Q: What surface of the DUF5067 domain-containing protein from Nosocomiicoccus does this 75-residue minibinder cover?

Target: MNLKHLLAATAASTLLLTACNQDDSAETEEPIENAETEEAKEAEATEVKVSEDELKDSIEFDGEYGHYVITRIDTIDIPPTDLDKEAAEDAGEEASDSPAVVIEFDFTNKSNSPTSASEAFALDLAVRQFNESGMIPTDNLTLDIPEDSTYHKNVNDASETVQTDESSKAVVAYGPIDSEENDINIQSREDESLLNLLLKFNE

Starting binder: MKTLTEQNKELYEELFRRAREAIKAGRDPEIVVEAEPELFLALQKLAQFVTPYGFEGVLELNERGLPVIEVRRAR

In silico complex, binder last:
Amino acid sequence: MNLKHLLAATAASTLLLTACNQDDSAETEEPIENAETEEAKEAEATEVKVSEDELKDSIEFDGEYGHYVITRIDTIDIPPTDLDKEAAEDAGEEASDSPAVVIEFDFTNKSNSPTSASEAFALDLAVRQFNESGMIPTDNLTLDIPEDSTYHKNVNDASETVQTDESSKAVVAYGPIDSEENDINIQSREDESLLNLLLKFNE
Amino acid sequence: MKTLTEQNKELYEELFRRAREAIKAGRDPEIVVEAEPELFLALQKLAQFVTPYGFEGVLELNERGLPVIEVRRAR
């Protein structure tokens, strides 16, 4: 489980990207210590339909670093970068598109430090996958959203510095996902009972 | 004129190049970078990139709230 506060390496486990390593250490914060556990959380999940349309009812969440108003949850296919193609070749594989969850939201910085919406999102929330083998993390693919995607317009905003109590629009993208084999969830990191969205994919 | 996204992409590509060159040479990519919040996504992507090659990117906030990444061999 990626942890929230990055002070002193406990934070290192909050931003681990791909199922790699997890570092659970200092305790300047109360991290979610079952982050890498296979113990799939059967917490009460709220089902949310994934679509290109704006949500009828936005989803509000008040986290440690920010206040989030989620207005859209969709999918996109993110083409491989040249670096992705090289990494795939090194592994003896072919590079492919990355199916990703894309999330648009309004962000307000509630931390005591300047931050970006994407940084705060990563500290407060996670996009995770679950199957019989346990939890499968996702990568943050926000910078790889194609320029011709309608979602690209808020990529720059997701990176811009936002002062305490100021707001911005933002987008993030997480993947690759496998919606046919895995349950896909957006979860609060500190306590998944605070926010646990089960994404429902339709054709 | 470069956008913030383009500036982030340039730094991201430079950091990736440095990490990849070290990995290819069998060296530890001794990368320690403190950055503004605008670069958080680039640093997170770098941490993701090095993991399959046996390294870890430790991404933390320092005492000023700025993101810092250190890339080192995973233990």

A: It covers a largely polar, acidic patch of helices and loops with a few hydrophobic footholds. In the binder's second helix, F40 rests against target S118, E119 and A122, while L41 meets target S118, T142 and L143. In its first helix, F16 touches target L83 and R20 forms a salt bridge with target E86. All structures and outcomes here are computed predictions, with no confirmation by experiment.

Q: With the starting design as the running best, what does E60D do in the binder's second strand?

A: The mutant scores about level with the start. Binder E60 has no lasting contact with the target, whereas the shorter aspartate, in a shifted pose, touches and hydrogen bonds to target H5. That contact brings no predicted advantage, so E60 stays.

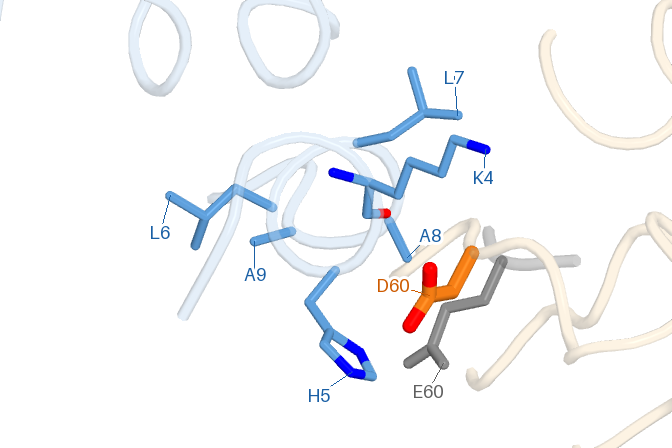
E60D near target H5 and its neighbors, with the old side chain gray, the new one orange and target residues blue. Throughout, dashed lines are the polar contacts of just the one model drawn; a bond that most other predictions lack is treated as absent in the text.

Q: What about L41V, in the second helix?

A: Predicted binding is essentially unchanged. Leucine reaches target S118, T142 and L143, while the smaller valine touches L143 and N140. As the pose adjusts, binder F40 loses target S118, and binder T3 settles against target L143 and V155. These gains and losses may cancel, and the running best keeps L41.

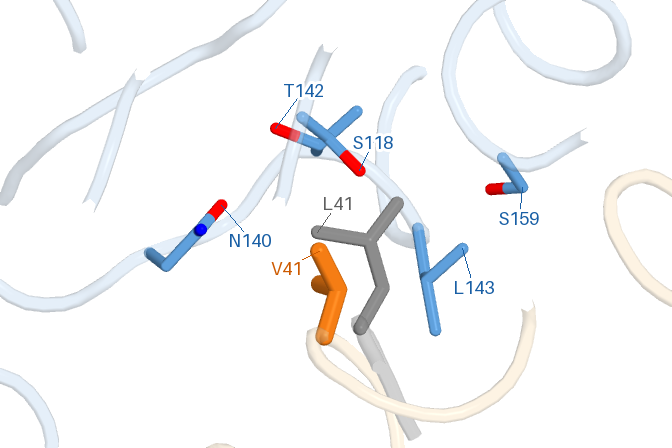
L41V among target S118, N140, T142 and L143.

Q: And if F40D and L41E are made together in that helix?

A: The pair is predicted to diminish binding greatly. The original side chains cover the target from S118 and A122 across to L143, but the mutant cannot be placed reliably. Two carboxylates probably suit this site poorly, since they remove hydrophobic surface and add negative charge near target E119. Their separate effects are unknown, and neither is kept.

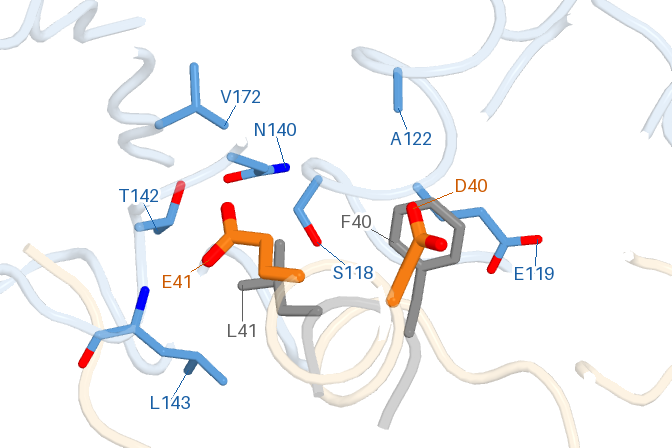
F40D and L41E laid onto the earlier pose, with target S118, E119, A122, T142 and L143.

Q: How does R64N, in a binder loop, fare?

A: It is strongly disfavored by the calculation. The arginine only grazes target S113, yet with asparagine no dependable binding arrangement emerges. So faint a contact does not explain so large a loss.

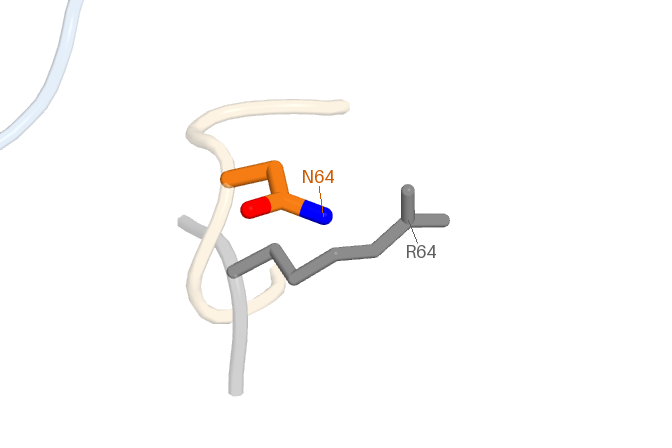
R64N, with no target residue near enough to be drawn.

Q: What does R64K do at the same position?

A: This mutant scores below the running best, though by less than R64N. Lysine preserves the charge of the arginine that brushes target S113, but the binder's placement again becomes uncertain. Positive charge alone seems insufficient here, and R64 stays.

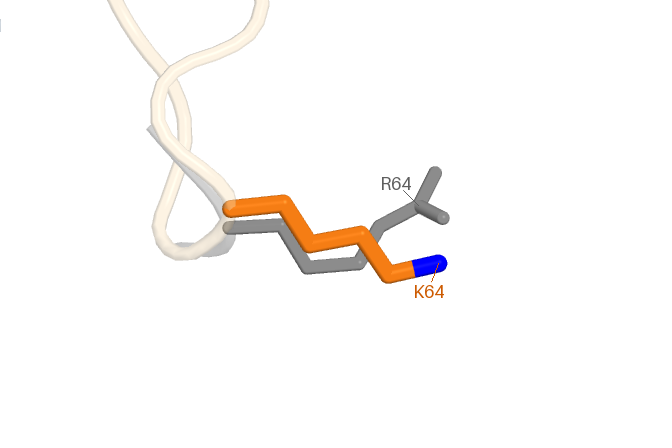
R64K laid onto the earlier pose, with no target residue in drawing range.

Q: Back in the second helix, what is the effect of Y53F?

A: It is computed to be highly unfavorable. Binder Y53 hydrogen bonds to target D90, and phenylalanine keeps the ring while dropping the hydroxyl that donates the bond. The mutant has no well-defined pose, which suggests that this polar link helps to seat the starting design. Tyrosine is retained.

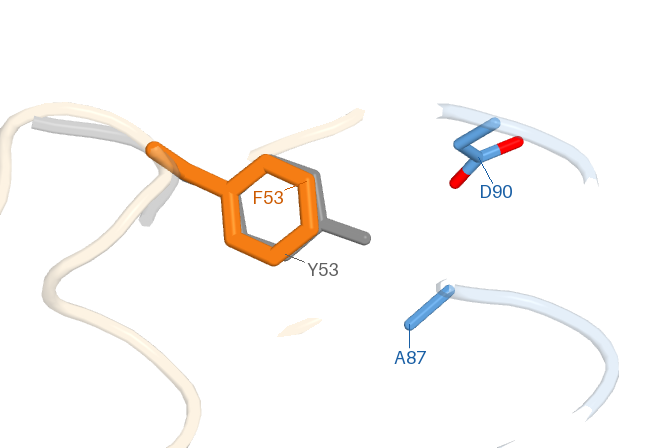
Y53F laid onto the earlier pose, beside target A87 and D90.

Q: How about Q48M, also in the second helix?

A: The mutant is a far poorer predicted binder. Glutamine lies against target D139, whereas methionine leaves the complex without a trustworthy arrangement. The two side chains have similar reach, so the likely cost is losing a polar amide beside an acidic loop.

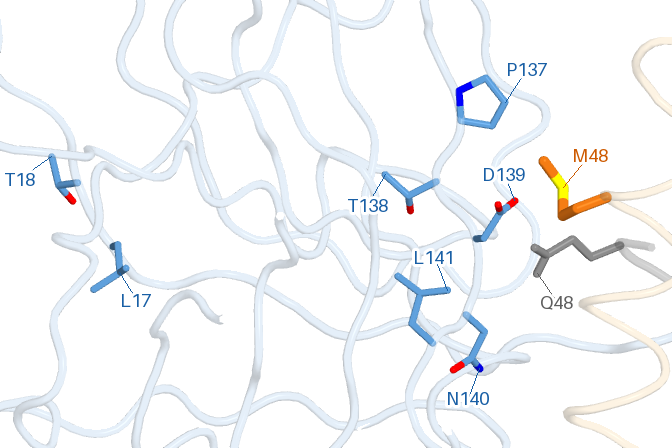
Q48M near target T138, D139, N140 and L141.

Q: And Q48I?

A: It scores far below the running best. Isoleucine is branched and nonpolar, with nothing to hydrogen bond where glutamine meets target D139. That fits a preference for polarity, although the pose is too uncertain to show what isoleucine touches.

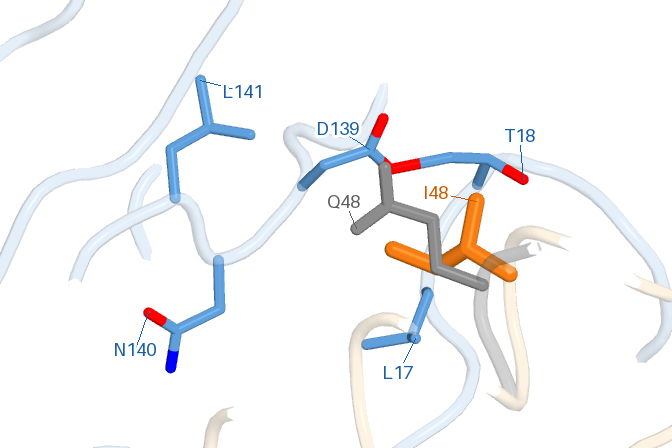
Q48I laid onto the earlier pose, with target D139, N140 and L141.

Q: What happens with Q48N?

A: Asparagine is predicted to diminish binding, though less severely than methionine or isoleucine. It keeps the amide on a side chain one carbon shorter, and the binder still finds no clear placement. The position facing target D139 may need both polarity and reach, and Q48 remains.

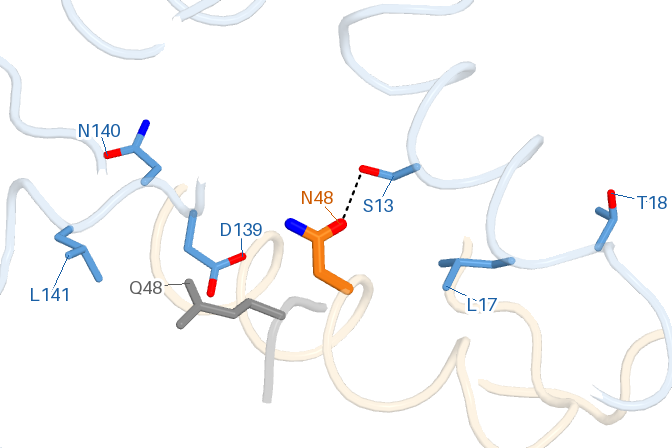
Q48N with target L17, T18, D139 and N140.

Q: What if K45E accompanies Q48M, one helical turn away?

A: The calculation heavily disfavors the combination, so it is dropped. Binder K45 forms a salt bridge with target D144, which glutamate would be expected to repel, and methionine again replaces the amide beside target D139. No reliable pose results. Since Q48M alone is already very damaging, the charge reversal's share cannot be judged.

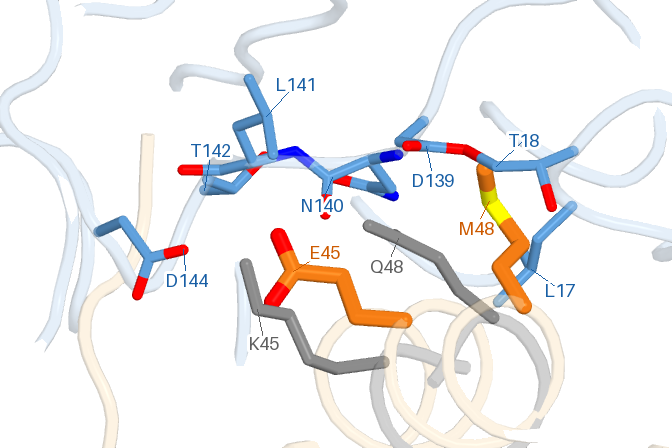
K45E and Q48M laid onto the earlier pose, near target D139, N140 and D144.

Q: How does K45R do when paired with the loop mutation R64Y?

A: Together they are computed to be neutral, and the running best stands. In a shifted pose, binder R45 keeps the salt bridge to target D144, adds one to D84, and lies against L143 and D144. Binder Y64 only skims target S113, as arginine does. A positive side chain looks well matched to these aspartates, but the extra contacts give the pair no net gain.

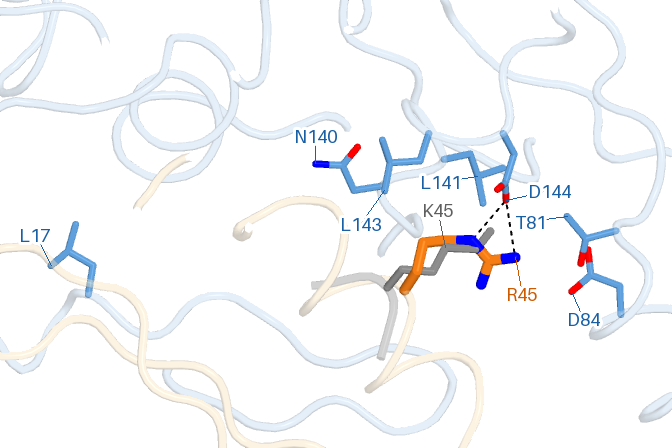
K45R among target D84, L143 and D144.

Q: And R64L by itself?

A: It scores about the same as the running best and is not adopted. Leucine makes the same glancing contact with target S113, while the pose moves and binder E38 slips away from target E160. Position 64 thus appears not to need a charge. The contacts do not explain why leucine is tolerated when lysine and asparagine are not.

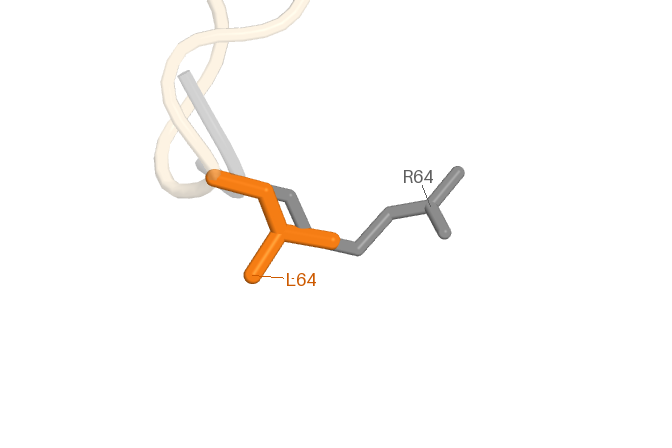
R64L, with no target residue close enough to appear.

Q: What does P67L do in the binder's third strand?

A: It is predicted to boost binding greatly, and this mutant becomes the running best. Proline hardly reaches target E119, whereas leucine rests against it. The pose shifts, bringing binder K45 snugly against target D144, while binder E38 loses its contact with target E160 and its hydrogen bond to T161. Leucine may help by covering the hydrocarbon part of the glutamate side chain. It also restores a backbone NH, which generally suits a strand.

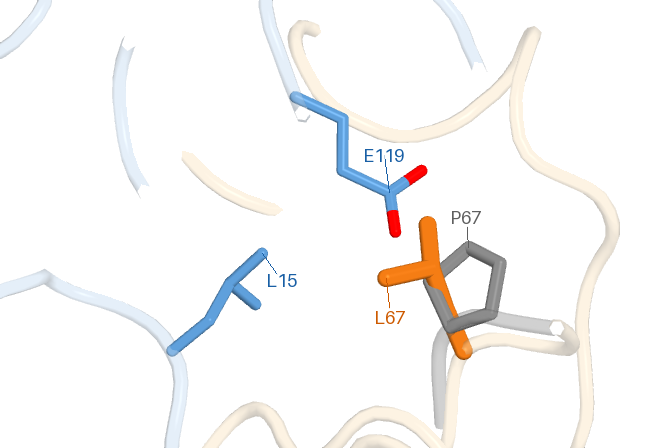
P67L beside target L15 and E119.

Q: With L67 carried forward, what about R75Q at the binder's C-terminus?

A: The calculation is indifferent to it. Neither arginine nor glutamine holds a persistent contact with the target, which probably explains why the charge matters little even though the pose moves. R75 stays.

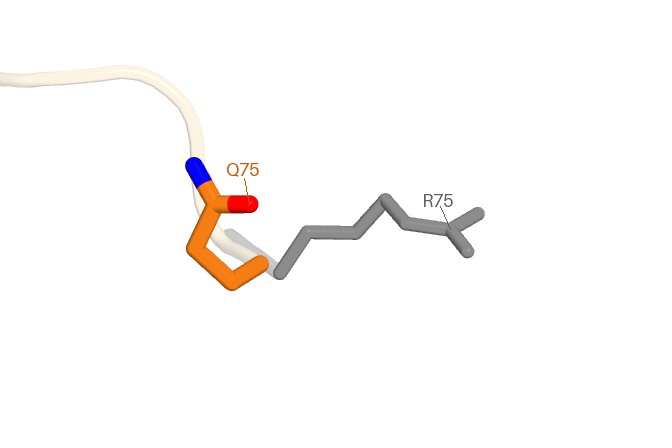
R75Q, with no target residue near enough to show.

Q: What comes of the two loop mutations P37Q and E63W?

A: They make a much poorer predicted binder, and both are discarded. Binder P37 sits against target T115, binder E63 has no regular partner on the target, and the mutant cannot be positioned with confidence. Losing proline's rigidity or exposing a bulky tryptophan could be responsible, but the pair does not separate these possibilities.

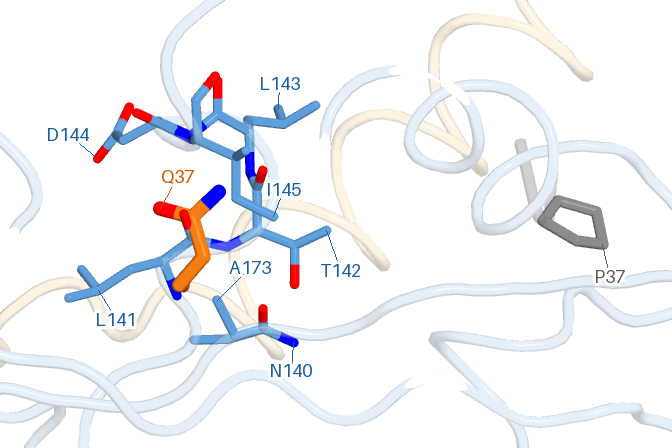
P37Q laid onto the earlier pose, with target N140, T142, L143 and D144.

Q: How about Q48R in the second helix together with L61R in the second strand?

A: This pair is favored by the calculation, and both mutations join L67 in the running best. Beforehand, binder Q48 touches target D139 and hydrogen bonds to the backbone of N140. Arginine keeps the D139 contact, reaches target L141, and forms salt bridges with target D84 and D144. Binder L61 only brushes target L16, Y65, E119 and L123, whereas R61 makes a salt bridge with E119 and a hydrogen bond to the backbone of target P114.

The pose also changes. Binder P37 leaves target T115 and, along with binder E38, meets target T161, while binder K45 loses its close fit against target L143 and D144. Long, positive side chains plausibly complement this acidic surface, in keeping with the apparent need for polarity and reach at position 48. Still, neither arginine can be credited alone.

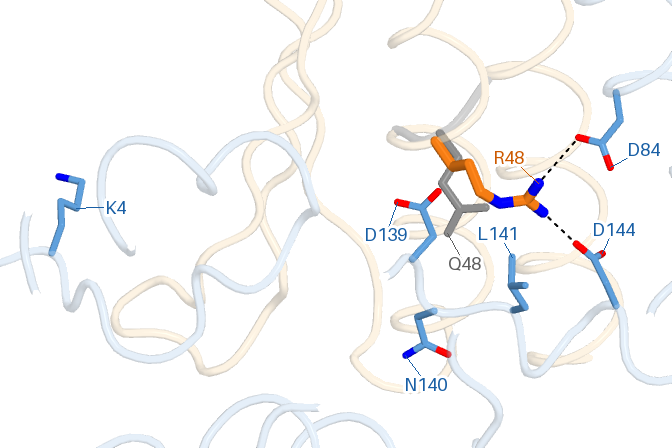
Q48R among target D84, D139, L141 and D144.

Q: On that background, what does Q44T do in the second helix?

A: The mutant scores above the running best and takes its place. Glutamine hydrogen bonds to target T10 and N140, while the smaller threonine only just reaches N140. In the shifted pose, binder L4 gains a backbone hydrogen bond to target N156 and contacts with S159 and E160. Meanwhile, binder K24 loses its salt bridge with target E86, and binder R48 leaves target L141. The local contacts do not account for the gain, but a shorter side chain may let the binder's N-terminal end settle more closely.

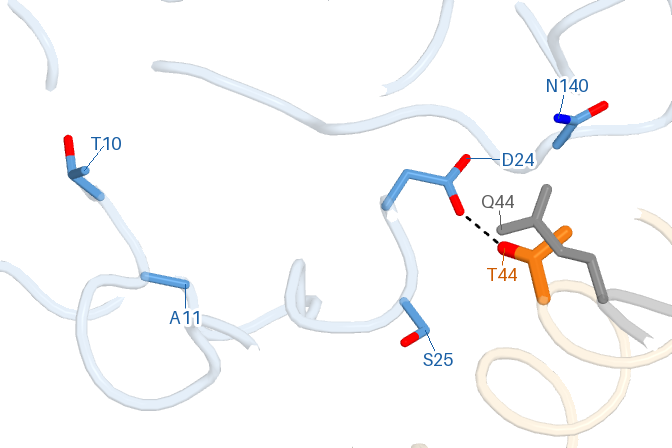
Q44T near target T10, A11 and N140.

Q: And R20L, in the first helix?

A: Predicted binding hardly moves, so R20 stays. Arginine forms salt bridges with target E86 and D90, whereas leucine simply leans on E86. The pose shifts, and binder E38 loses touch with target S159. Those salt bridges may contribute little overall, as is common when water competes for the charges.

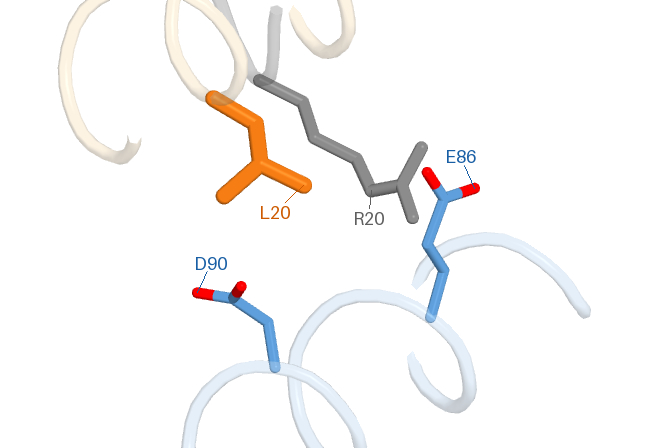
R20L beside target E86 and D90.

Q: Which design is best overall?

A: The one carrying Q44T, Q48R, L61R and P67L. It is a far better predicted binder than the start, and its interface is modelled with confidence.

Its sequence is: MKTLTEQNKELYEELFRRAREAIKAGRDPEIVVEAEPELFLALTKLARFVTPYGFEGVLERNERGLLVIEVRRAR

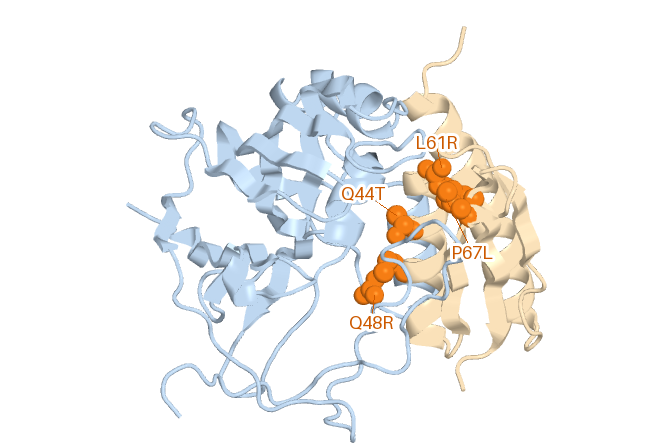
The whole final complex, with the target pale blue, the binder pale orange and the side chains that differ from the start as orange spheres.

Q: So what does this target want from a binder?

A: The predictions favor a hydrophobic center surrounded by positive side chains. Binder F40 and L41 cover the patch around target A122 and L143, with valine tolerated at 41, and binder Y12 and F16 cover target L83. In the final model, binder K45 pairs with target D144, R48 with target D139, and R61 with target E119. The partners of R48 vary between models, so its charge match is more convincing than any one salt bridge. Binder R17, R20 and K24 face target E86 and D90, though the charge at 20 appears dispensable.

The calculations also favor leucine over proline at binder position 67, the largest gain from a single mutation, and threonine over glutamine at 44. They argue against making 40 and 41 both acidic, putting a nonpolar or shortened side chain at 48, placing asparagine or lysine at 64, and combining P37Q with E63W. They support keeping the hydroxyl of binder Y53 as well, although that evidence comes from the starting design, and its hydrogen bond is not among the final contacts.